The target is the UPAR/Ly6 domain of rat CD59 glycoprotein.

Target sequence: LRCYNCLDPVSSCKTNSTCSPNLDACLVAVSGKQVYQQCWRFSDCNAKFILSRLEIANVQYRCCQADLCNKSFEDKPNNGAISLLGKT

Starting nanobody, numbered sequentially along the chain: QVQLVESGGGSVQAGGSLRLSCAASGSISSLNGRGWFRQAPGKEREGVAALIWNLGIIYYADSVKGRFTVSLDNAKNTVYLQMNSLKPEDTALYYCAATSYSYDSSTETVYFNYWGQGTQVTVSA

This is the structural model for those sequences.
Amino acid sequence: LRCYNCLDPVSSCKTNSTCSPNLDACLVAVSGKQVYQQCWRFSDCNAKFILSRLEIANVQYRCCQADLCNKSFEDKPNNGAISLLGKT
Amino acid sequence: QVQLVESGGGSVQAGGSLRLSCAASGSISSLNGRGWFRQAPGKEREGVAALIWNLGIIYYADSVKGRFTVSLDNAKNTVYLQMNSLKPEDTALYYCAATSYSYDSSTETVYFNYWGQGTQVTVSA
């Protein structure tokens, strides 16, 4: 699995790397104005683990399990989605 | 590299039942969710029912709650949609779908990236 690997890039993230074998997902996360893009463990893709490991106070996040899928929040499938507003 | 194949569509009178099947093959161990979407002519594609693993959620659209049931047979890698008490407004092209994406906390949404070709369900009055 290859992921974008940047910490707070000025424009778009262009650096990528092959993940360690135990990291099976790509993370894109935002805390305020800071953007995090890195390899991640899919089972740890929740606010609790992301907040503690990145040592941040708030986060919006998404993980995915395809090469270079963490380019941005806007780089997502557009063929269909399920809204979970008020259902989590 | 996930392939999805639907079956079980057809025509039925209102009040009837149908069961849709969706067999998956390929890299299915990386999936976080499987479910069903539908699209009627002139309407947007909508989520009908889904299993989303990392949230432990079974989703149903409000219009199908109590009538439709989504289930998984792990031994066959097959997801089913049992459709009971069918109405003419359930007429649509039904798509099997799957996702390798997590919940997106910014949009409160789960995006689906694997799709079958669709199976037609027609419910006559």
């Amino acid at each position: 699995l290859r992921c974008y690997n940047c910490l707070d890039p000025v424009s778009s993230c262009k650096t990528n790397s092959t993940c360690s074998p135990n990291l099976d997902a790509c993370l894109v996360a935002v805390s305020g104005k800071q953007v995090y893009q890195q390899c991640w463990r899919f089972s740890d893709c929740n606010a609790k683990f992301i907040l503690s490991r990145l040592e941040i106070a708030n986060v919006q996040y998404r993980c995915c399990q395809a090469d270079l899928c963490n380019k941005s929040f806007e780089d997502k499938p557009n063929n269909g989605a399920i809204s979970l507003l008020g259902k989590t | 590299q996930v392939q999805l194949v639907e079956s079980g569509g057809g025509s039925v009178q209102a009040g009837g039942s149908l069961r849709l099947s969706c067999a998956a093959s390929g890299s299915i161990s990386s999936l976080n969710g499987r479910g069903w979407f539908r699209q009627a002519p002139g309407k947007e594609r909508e989520g009908v029912a889904a299993l989303i693993w990392n949230l432990g959620i079974i989703y149903y659209a409000d219009s199908v709650k109590g009538r439709f049931t989504v289930s998984l047979d792990n031994a066959k890698n097959t997801v089913y949609l049992q459709m009971n008490s069918l109405k003419p407004e359930d007429t649509a092209l039904y798509y099997c779908a799957a996702t390798s994406y997590s919940y997106d906390s910014s949009t409160e949404t789960v995006y689906f990236n694997y799709w079958g070709q669709g199976t037609q369900v027609t419910v006559s009055a």

All structures and effects on binding here were computed from a model's assessment of the interface, not measured.

## Mutant 1

The first swaps in the nanobody were p.Tyr59Phe, p.Ser100Trp and p.Tyr103Trp. Tyr59, in CDR2, lay against target Ile82; in CDR3, Ser100 paired backbones with target Gln65, and Tyr103 rested on target Leu84 and Thr88. Together they produced a large predicted loss in binding, and the starting sequence remained the working design. No reliable pose emerged, though the bulky tryptophans may have crowded the interface.

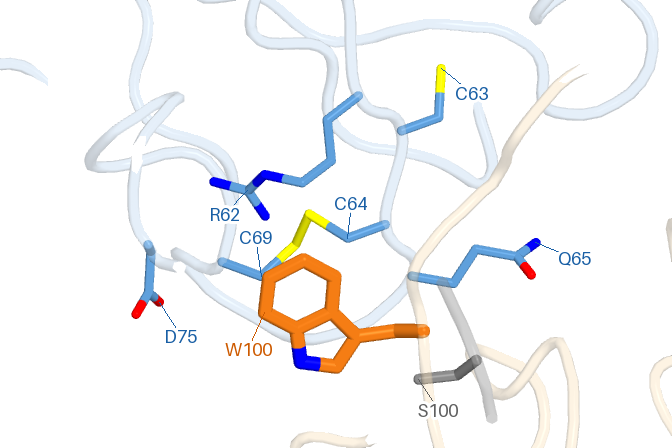
The p.Ser100Trp swap near target Cys64 and Gln65, with the old side chain gray, the new one orange and the target blue. Only one of the repeated predictions is pictured each time, with dashes for its possible hydrogen bonds; the description keeps to bonds found in a majority of the models.

## Mutant 2

Next came p.Ala50Ile, p.Ile57Leu and p.Tyr103Phe. In CDR2, Ala50 grazed target Ile82 and Ile57 brushed target Leu84, Lys87 and Thr88, while Tyr103 sat on target Leu84 and Thr88. The set seemed to help predicted binding and became the working design.

Binder Ile50 and the unchanged Ile52 now packed against target Ile82, Leu57 settled on target Leu84, and Phe103 kept the tyrosine's partners. Better burial of this hydrophobic patch probably contributed.

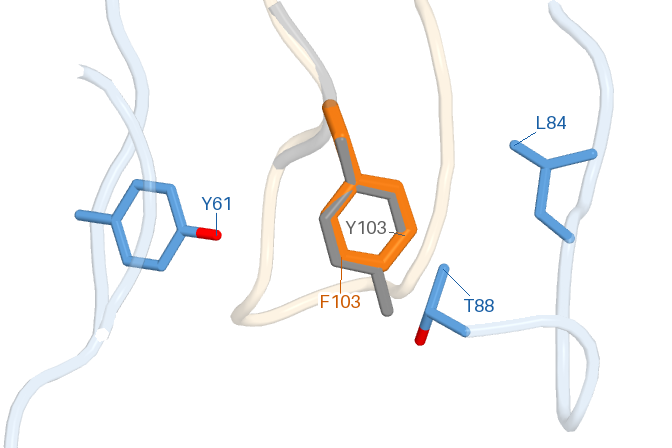
The p.Tyr103Phe swap beside target Tyr61, Leu84 and Thr88.

## Mutant 3

This mutant combined the reversion p.Ile50Ala with p.Ser100Ala and p.Ser102Asp. Ile50 had packed on target Ile82, Ser100 had paired with the target's Gln65 backbone, and Ser102 had touched target Phe42 and hydrogen-bonded to the target's Cys63 backbone. Following the swaps, the complex was predicted to be more stable, and all three were carried forward.

Ala50 again only skimmed target Ile82, Ala100 met target Ala66, and Asp102 lay against target Cys64 while forming a salt bridge with target Arg62. The backbone pairing slid along, so binder Tyr101 and Phe103 now bonded to target Gln65 and Cys63. Binder Asp104 switched its salt bridge from target Arg62 to Lys76, and binder Asn54 gained a hydrogen bond to target Gln65. Giving each basic residue an acidic partner plausibly helped, though no swap was tested alone.

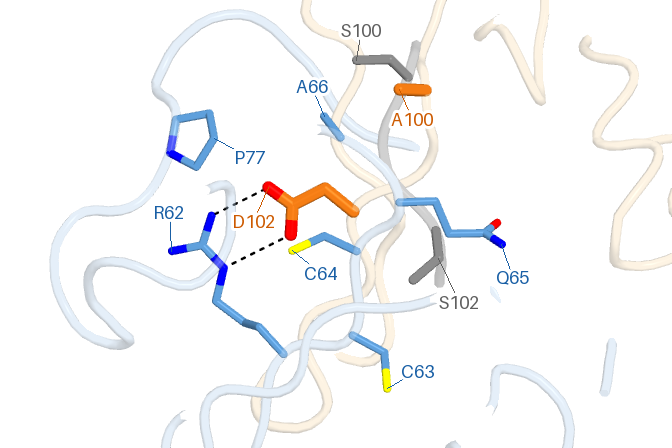
The p.Ser102Asp and p.Ser100Ala swaps near target Arg62, Cys64 and Ala66, with the old binder laid onto the new pose.

## Mutant 4

The swaps were p.Ile28Thr, p.Leu57Ile and p.Phe103Tyr. Ile28, in CDR1, had no lasting target contact, Leu57 now leaned on target Lys87, and Phe103 lay against target Tyr61 and Leu84. Adding them was expected to leave binding about the same, so the working design stood.

Thr28 stayed clear of the target, Ile57 only grazed target Leu84, and Tyr103 reproduced the phenylalanine's contacts, suggesting that either ring fits there.

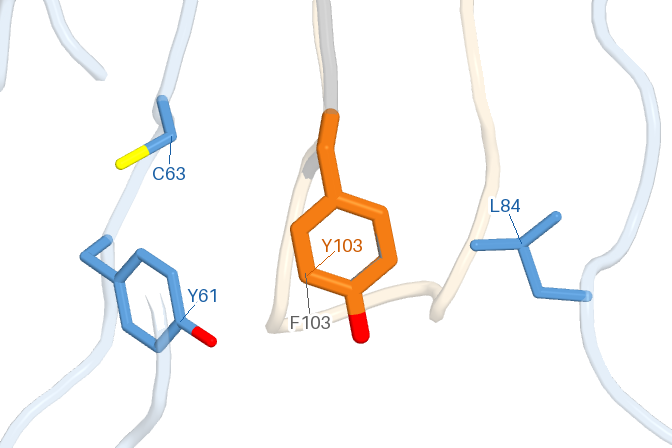
The p.Phe103Tyr swap beside target Tyr61, Cys63 and Leu84.

## Mutant 5

Here p.Ile52Tyr joined p.Ser105Gln and p.Asn113Gln. Ile52 packed against target Ile82, Ser105 nestled against target Tyr61 and hydrogen-bonded to its backbone, and Asn113 had no consistent partner. Introduced into the working design, they caused a steep predicted loss in binding and were dropped. The model could not place the binder confidently; larger side chains at 52 or 105 may not fit.

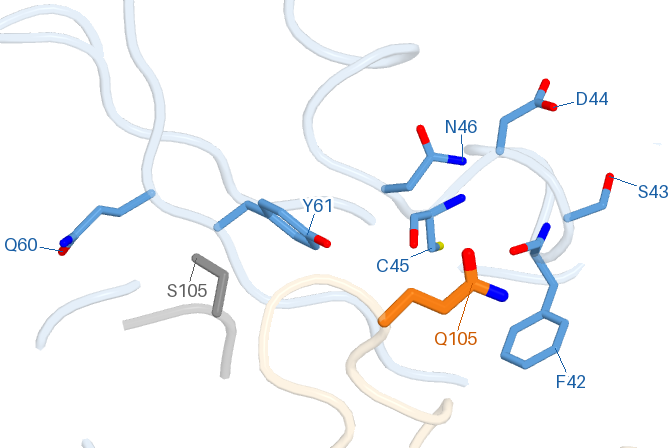
The p.Ser105Gln swap near target Gln60 and Tyr61, laid onto the working design's pose.

## Mutant 6

This mutant carried p.Ile52Thr, p.Tyr59Val and p.Ser106Asp. Ile52 and Tyr59 both covered target Ile82, Tyr59 also reached target Lys87, and Ser106 hydrogen-bonded to target Lys76. The combination seemed to hurt modelled binding badly and was discarded, with no dependable pose. Aspartate could in principle suit the lysine, but shrinking both CDR2 residues may have uncovered target Ile82.

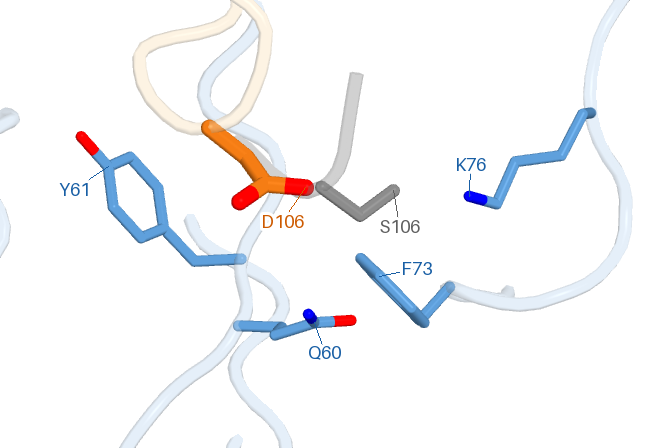
The p.Ser106Asp swap near target Phe73 and Lys76, superposed on the working design's pose.

## Mutant 7

Within CDR3, the swaps were p.Ala100Thr, p.Asp104Ser and p.Glu108Asp. Ala100 touched target Ala66, Asp104 lay against target Arg62 and salt-bridged to Lys76, and Glu108 paired backbones with target Leu84 while resting on Leu85. Afterwards the predicted complex was far less stable, and none was kept. With the pose unresolved, the lost charge at 104 was only one plausible cause.

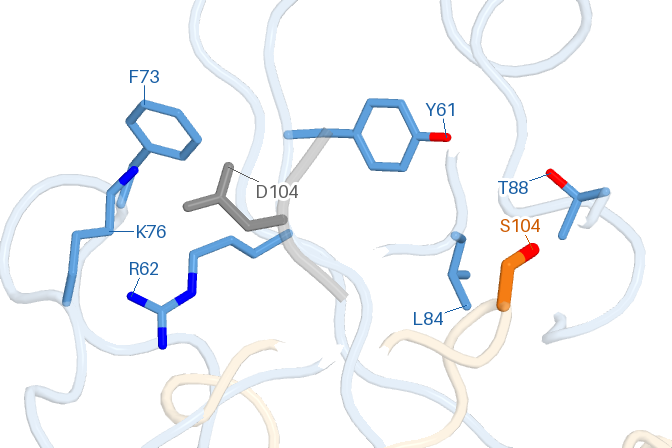
The p.Asp104Ser swap near target Arg62 and Lys76, laid onto the working design's pose.

## Mutant 8

This time p.Glu108Asp came with p.Ala100Val and p.Phe103Tyr. The original residues met target Leu84 and Leu85 (Glu108), Ala66 (Ala100), and Tyr61, Cys63 and Leu84 (Phe103). Adding these swaps was expected to weaken binding, so they were set aside.

Val100 also reached target Gln65, and Tyr103 kept the same partners. Asp108 held its backbone pairing but packed on target Leu84 instead of Leu85, and hydrogen-bonded to the target backbone at Leu85 and Gly86. These contacts did not readily explain the decline.

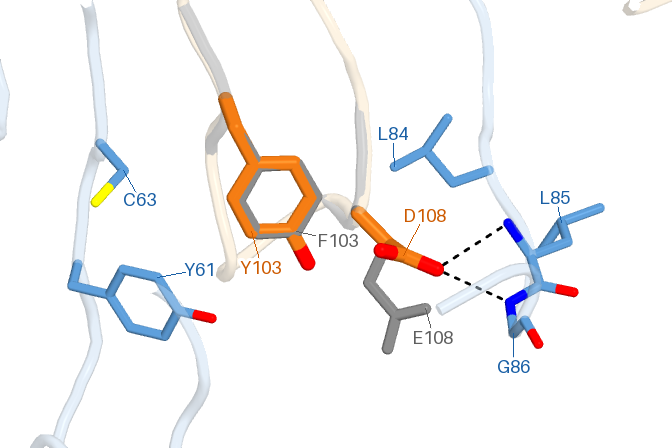
The p.Glu108Asp and p.Phe103Tyr swaps near target Tyr61, Leu84, Leu85 and Gly86.

## Mutant 9

The next set was p.Tyr59Pro, p.Ser106Thr and p.Thr109Tyr. Tyr59 lay on target Ile82 and Lys87, Ser106 bonded to target Lys76, and Thr109 sat against target Ile82 and Ser83. They produced a large loss in computed binding and were not adopted.

The pose shifted. Pro59 kept its partners, but Thr106 merely brushed target Gly32 and Lys33, while Tyr109 packed on target Ser83 and Leu85 and made a backbone hydrogen bond with Gln60. Binder Asn54 lost target Phe42 and Gln65. The new contacts apparently did not compensate for those lost.

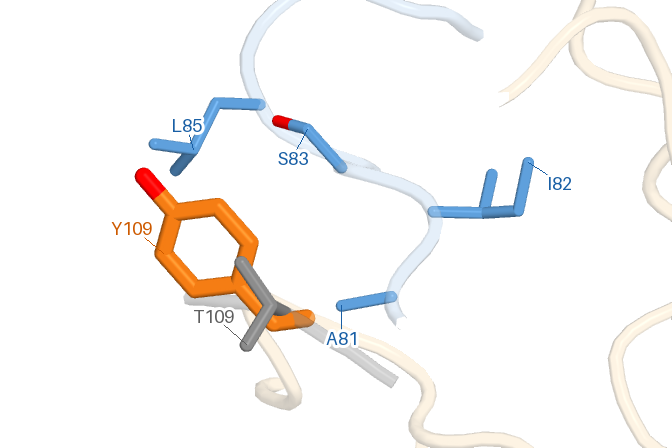
The p.Thr109Tyr swap near target Ile82, Ser83 and Leu85, with the old binder laid onto the new pose.

## Mutant 10

This mutant combined p.Asp104Glu, p.Val110Leu and p.Phe112Gly. Asp104 salt-bridged to target Lys76. Val110 and Phe112 paired backbones with target Ile82 and Gly80 and packed on target Leu84 and Ile82, respectively. The swaps seemed very harmful to predicted binding and were left behind. No trustworthy pose resulted, but glycine would both remove a hydrophobic ring and loosen the paired strand.

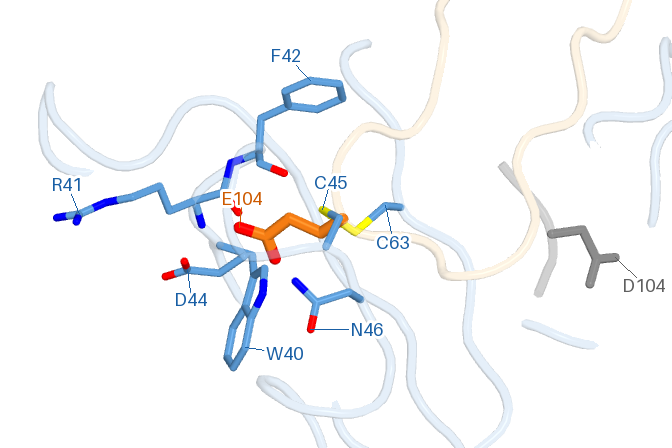
The p.Asp104Glu swap with target Trp40, Phe42 and Cys63, superposed on the working design's pose.

## Mutant 11

Here the swaps were p.Asp102Glu, p.Phe103Asn and p.Ser105Arg. Asp102 salt-bridged to target Arg62, Phe103 contacted target Tyr61 and Leu84, and Ser105 bonded to the target's Tyr61 backbone. Following them, the modelled complex was much less stable, and the working design stayed. The pose was uncertain; asparagine probably replaced the ring poorly, and arginine added bulk and positive charge near a basic surface.

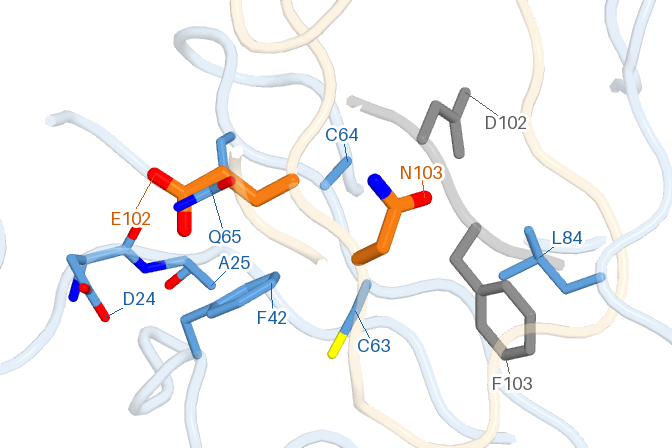
The p.Asp102Glu and p.Phe103Asn swaps with target Phe42, Cys63 and Leu84, laid onto the working design's pose.

## Mutant 12

Next were p.Asn32Thr, p.Asp102Phe and p.Val110Phe. Asn32, in CDR1, hydrogen-bonded to target Gln65, Asp102 paired with target Arg62, and Val110 rested on target Leu84. Adding them was predicted to make binding far weaker, and they were discarded. There was no convincing pose, but phenylalanine at 102 could not keep the salt bridge, and either new ring might have been too large.

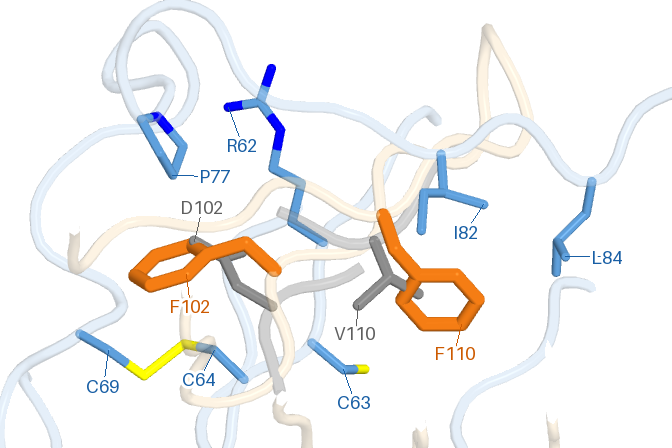
The p.Asp102Phe and p.Val110Phe swaps near target Arg62, Ile82 and Leu84.

## Mutant 13

This mutant carried p.Leu57Phe, p.Tyr101Ser and p.Ser105Thr. Leu57 touched target Lys87, Tyr101 spanned target Phe42, Cys63 and Gln65, and Ser105 sat against target Tyr61. In the working design, they brought a large predicted loss in binding and were not retained. The binder found no settled position, perhaps because serine could not fill the space the tyrosine left.

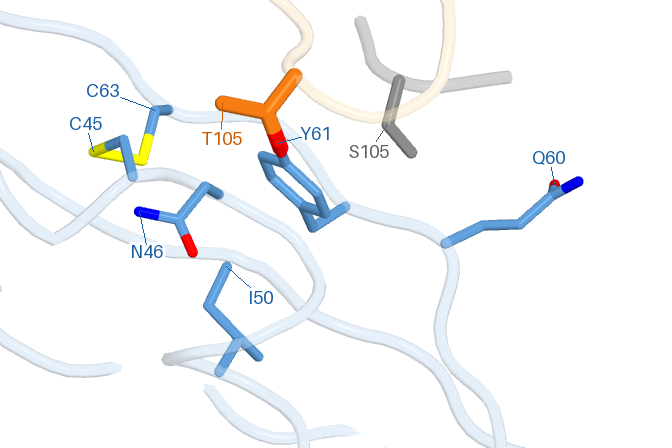
The p.Ser105Thr swap near target Gln60 and Tyr61, superposed on the working design's pose.

## Mutant 14

The swaps were p.Asp104Ile, p.Ser105Gly and p.Tyr111Lys. Asp104 met target Arg62 and Lys76, Ser105 bonded to target Tyr61, and Tyr111 lay across target Lys76, Pro77 and Ala81. They seemed to damage computed binding severely and were dropped. No pose was reliable, though removing an acid and adding a lysine beside target Lys76 could have turned attraction into repulsion.

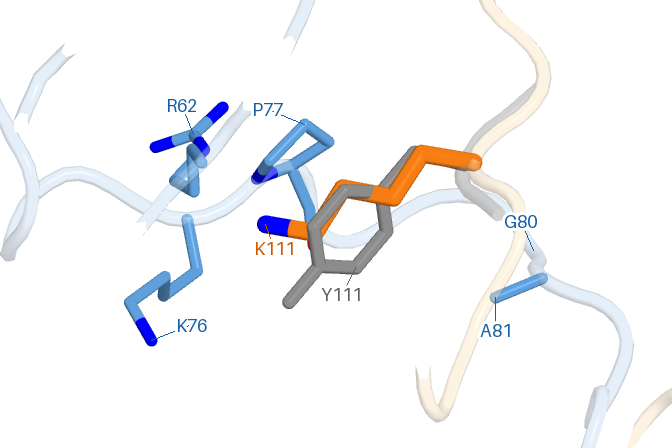
The p.Tyr111Lys swap near target Arg62, Lys76 and Pro77, laid onto the working design's pose.

## Mutant 15

Here p.Asn32Thr accompanied p.Asp102Thr and p.Glu108Gly. Asn32 bonded to target Gln65, Asp102 to target Arg62, and Glu108 to the target's Leu84 backbone. Following these swaps, the complex was predicted to be far less stable, and none carried forward. The pose remained undefined; losing acidic groups against a basic surface was one possible reason.

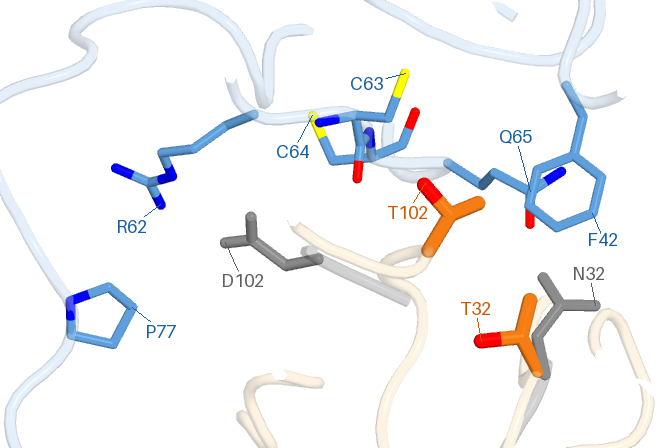
The p.Asp102Thr and p.Asn32Thr swaps near target Arg62 and Gln65, superposed on the working design's pose.

## Mutant 16

This set comprised p.Tyr59Val, p.Glu108Tyr and p.Phe112Thr. Tyr59 and Phe112 both packed against target Ile82, and Glu108 against target Leu85. Adding it was expected to weaken binding greatly, so the working design was unchanged. The model gave no firm pose, but removing both rings probably left target Ile82 poorly covered.

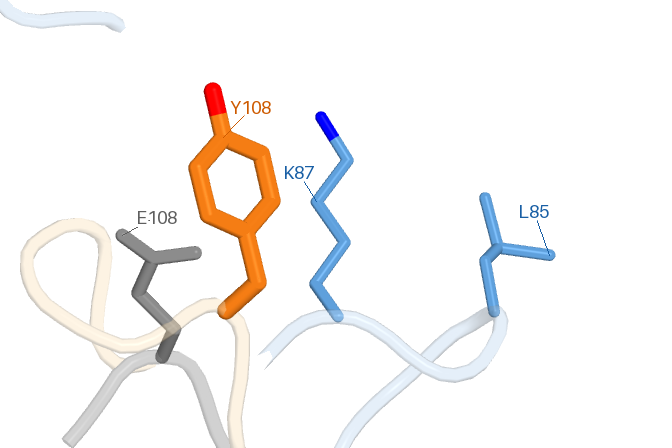
The p.Glu108Tyr swap beside target Leu85 and Lys87.

## Mutant 17

The swaps were p.Ser106Thr, p.Tyr111Asp and p.Phe112Ile. Ser106 bonded to target Lys76, Tyr111 covered target Lys76, Pro77 and Ala81, and Phe112 lay on target Ile82. They produced a large predicted loss in binding and were not kept. No credible pose emerged. Mutants with either charge at 111 had now fared poorly, hinting that the ring mattered, though neither swap was isolated.

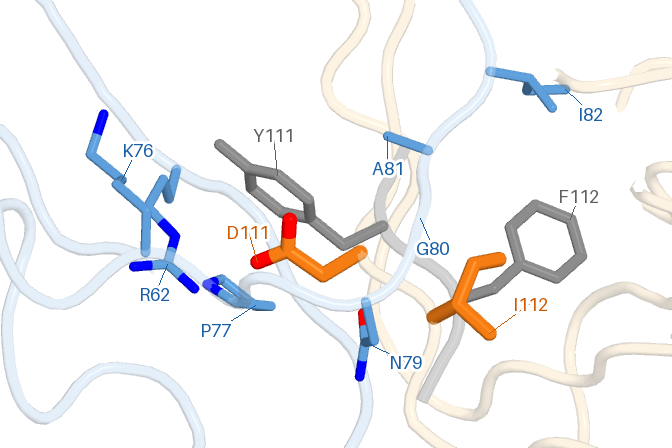
The p.Tyr111Asp and p.Phe112Ile swaps near target Lys76, Pro77 and Ile82, laid onto the working design's pose.

## The final design

Mutant 3 was the best overall, with a confidently modelled interface and better predicted binding than the start. It retained p.Ile57Leu, p.Ser100Ala, p.Ser102Asp and p.Tyr103Phe.

Final sequence: QVQLVESGGGSVQAGGSLRLSCAASGSISSLNGRGWFRQAPGKEREGVAALIWNLGLIYYADSVKGRFTVSLDNAKNTVYLQMNSLKPEDTALYYCAATAYDFDSSTETVYFNYWGQGTQVTVSA

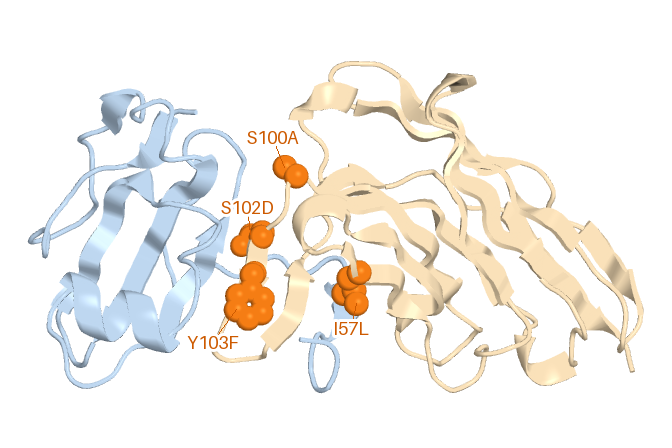
The final complex, with the target pale blue, the binder pale orange and side chains that differ from the start as orange spheres.

## What this target wants

The predictions favor a CDR3 that pairs backbones with two target segments: binder 101, 103 and 105 with target Gln65, Cys63 and Tyr61, and binder 108, 110 and 112 with target Leu84, Ile82 and Gly80. They favor aspartates at binder 102 and 104 for target Arg62 and Lys76, small residues at 100, 105 and 106, and glutamate at 108.

The preferred packing uses binder Tyr101 against target Phe42, phenylalanine or tyrosine at 103 against target Tyr61 and Leu84, Val110 against target Leu84, and Tyr111 over target Pro77. Binder Phe37, Ile52, Tyr59 and Phe112 surround target Ile82.

The predictions argue against removing those rings or acids, putting bulk at the small positions, and placing positive charge near target Arg62 or Lys76. Because the swaps always came in groups, each single-position preference remains an inference.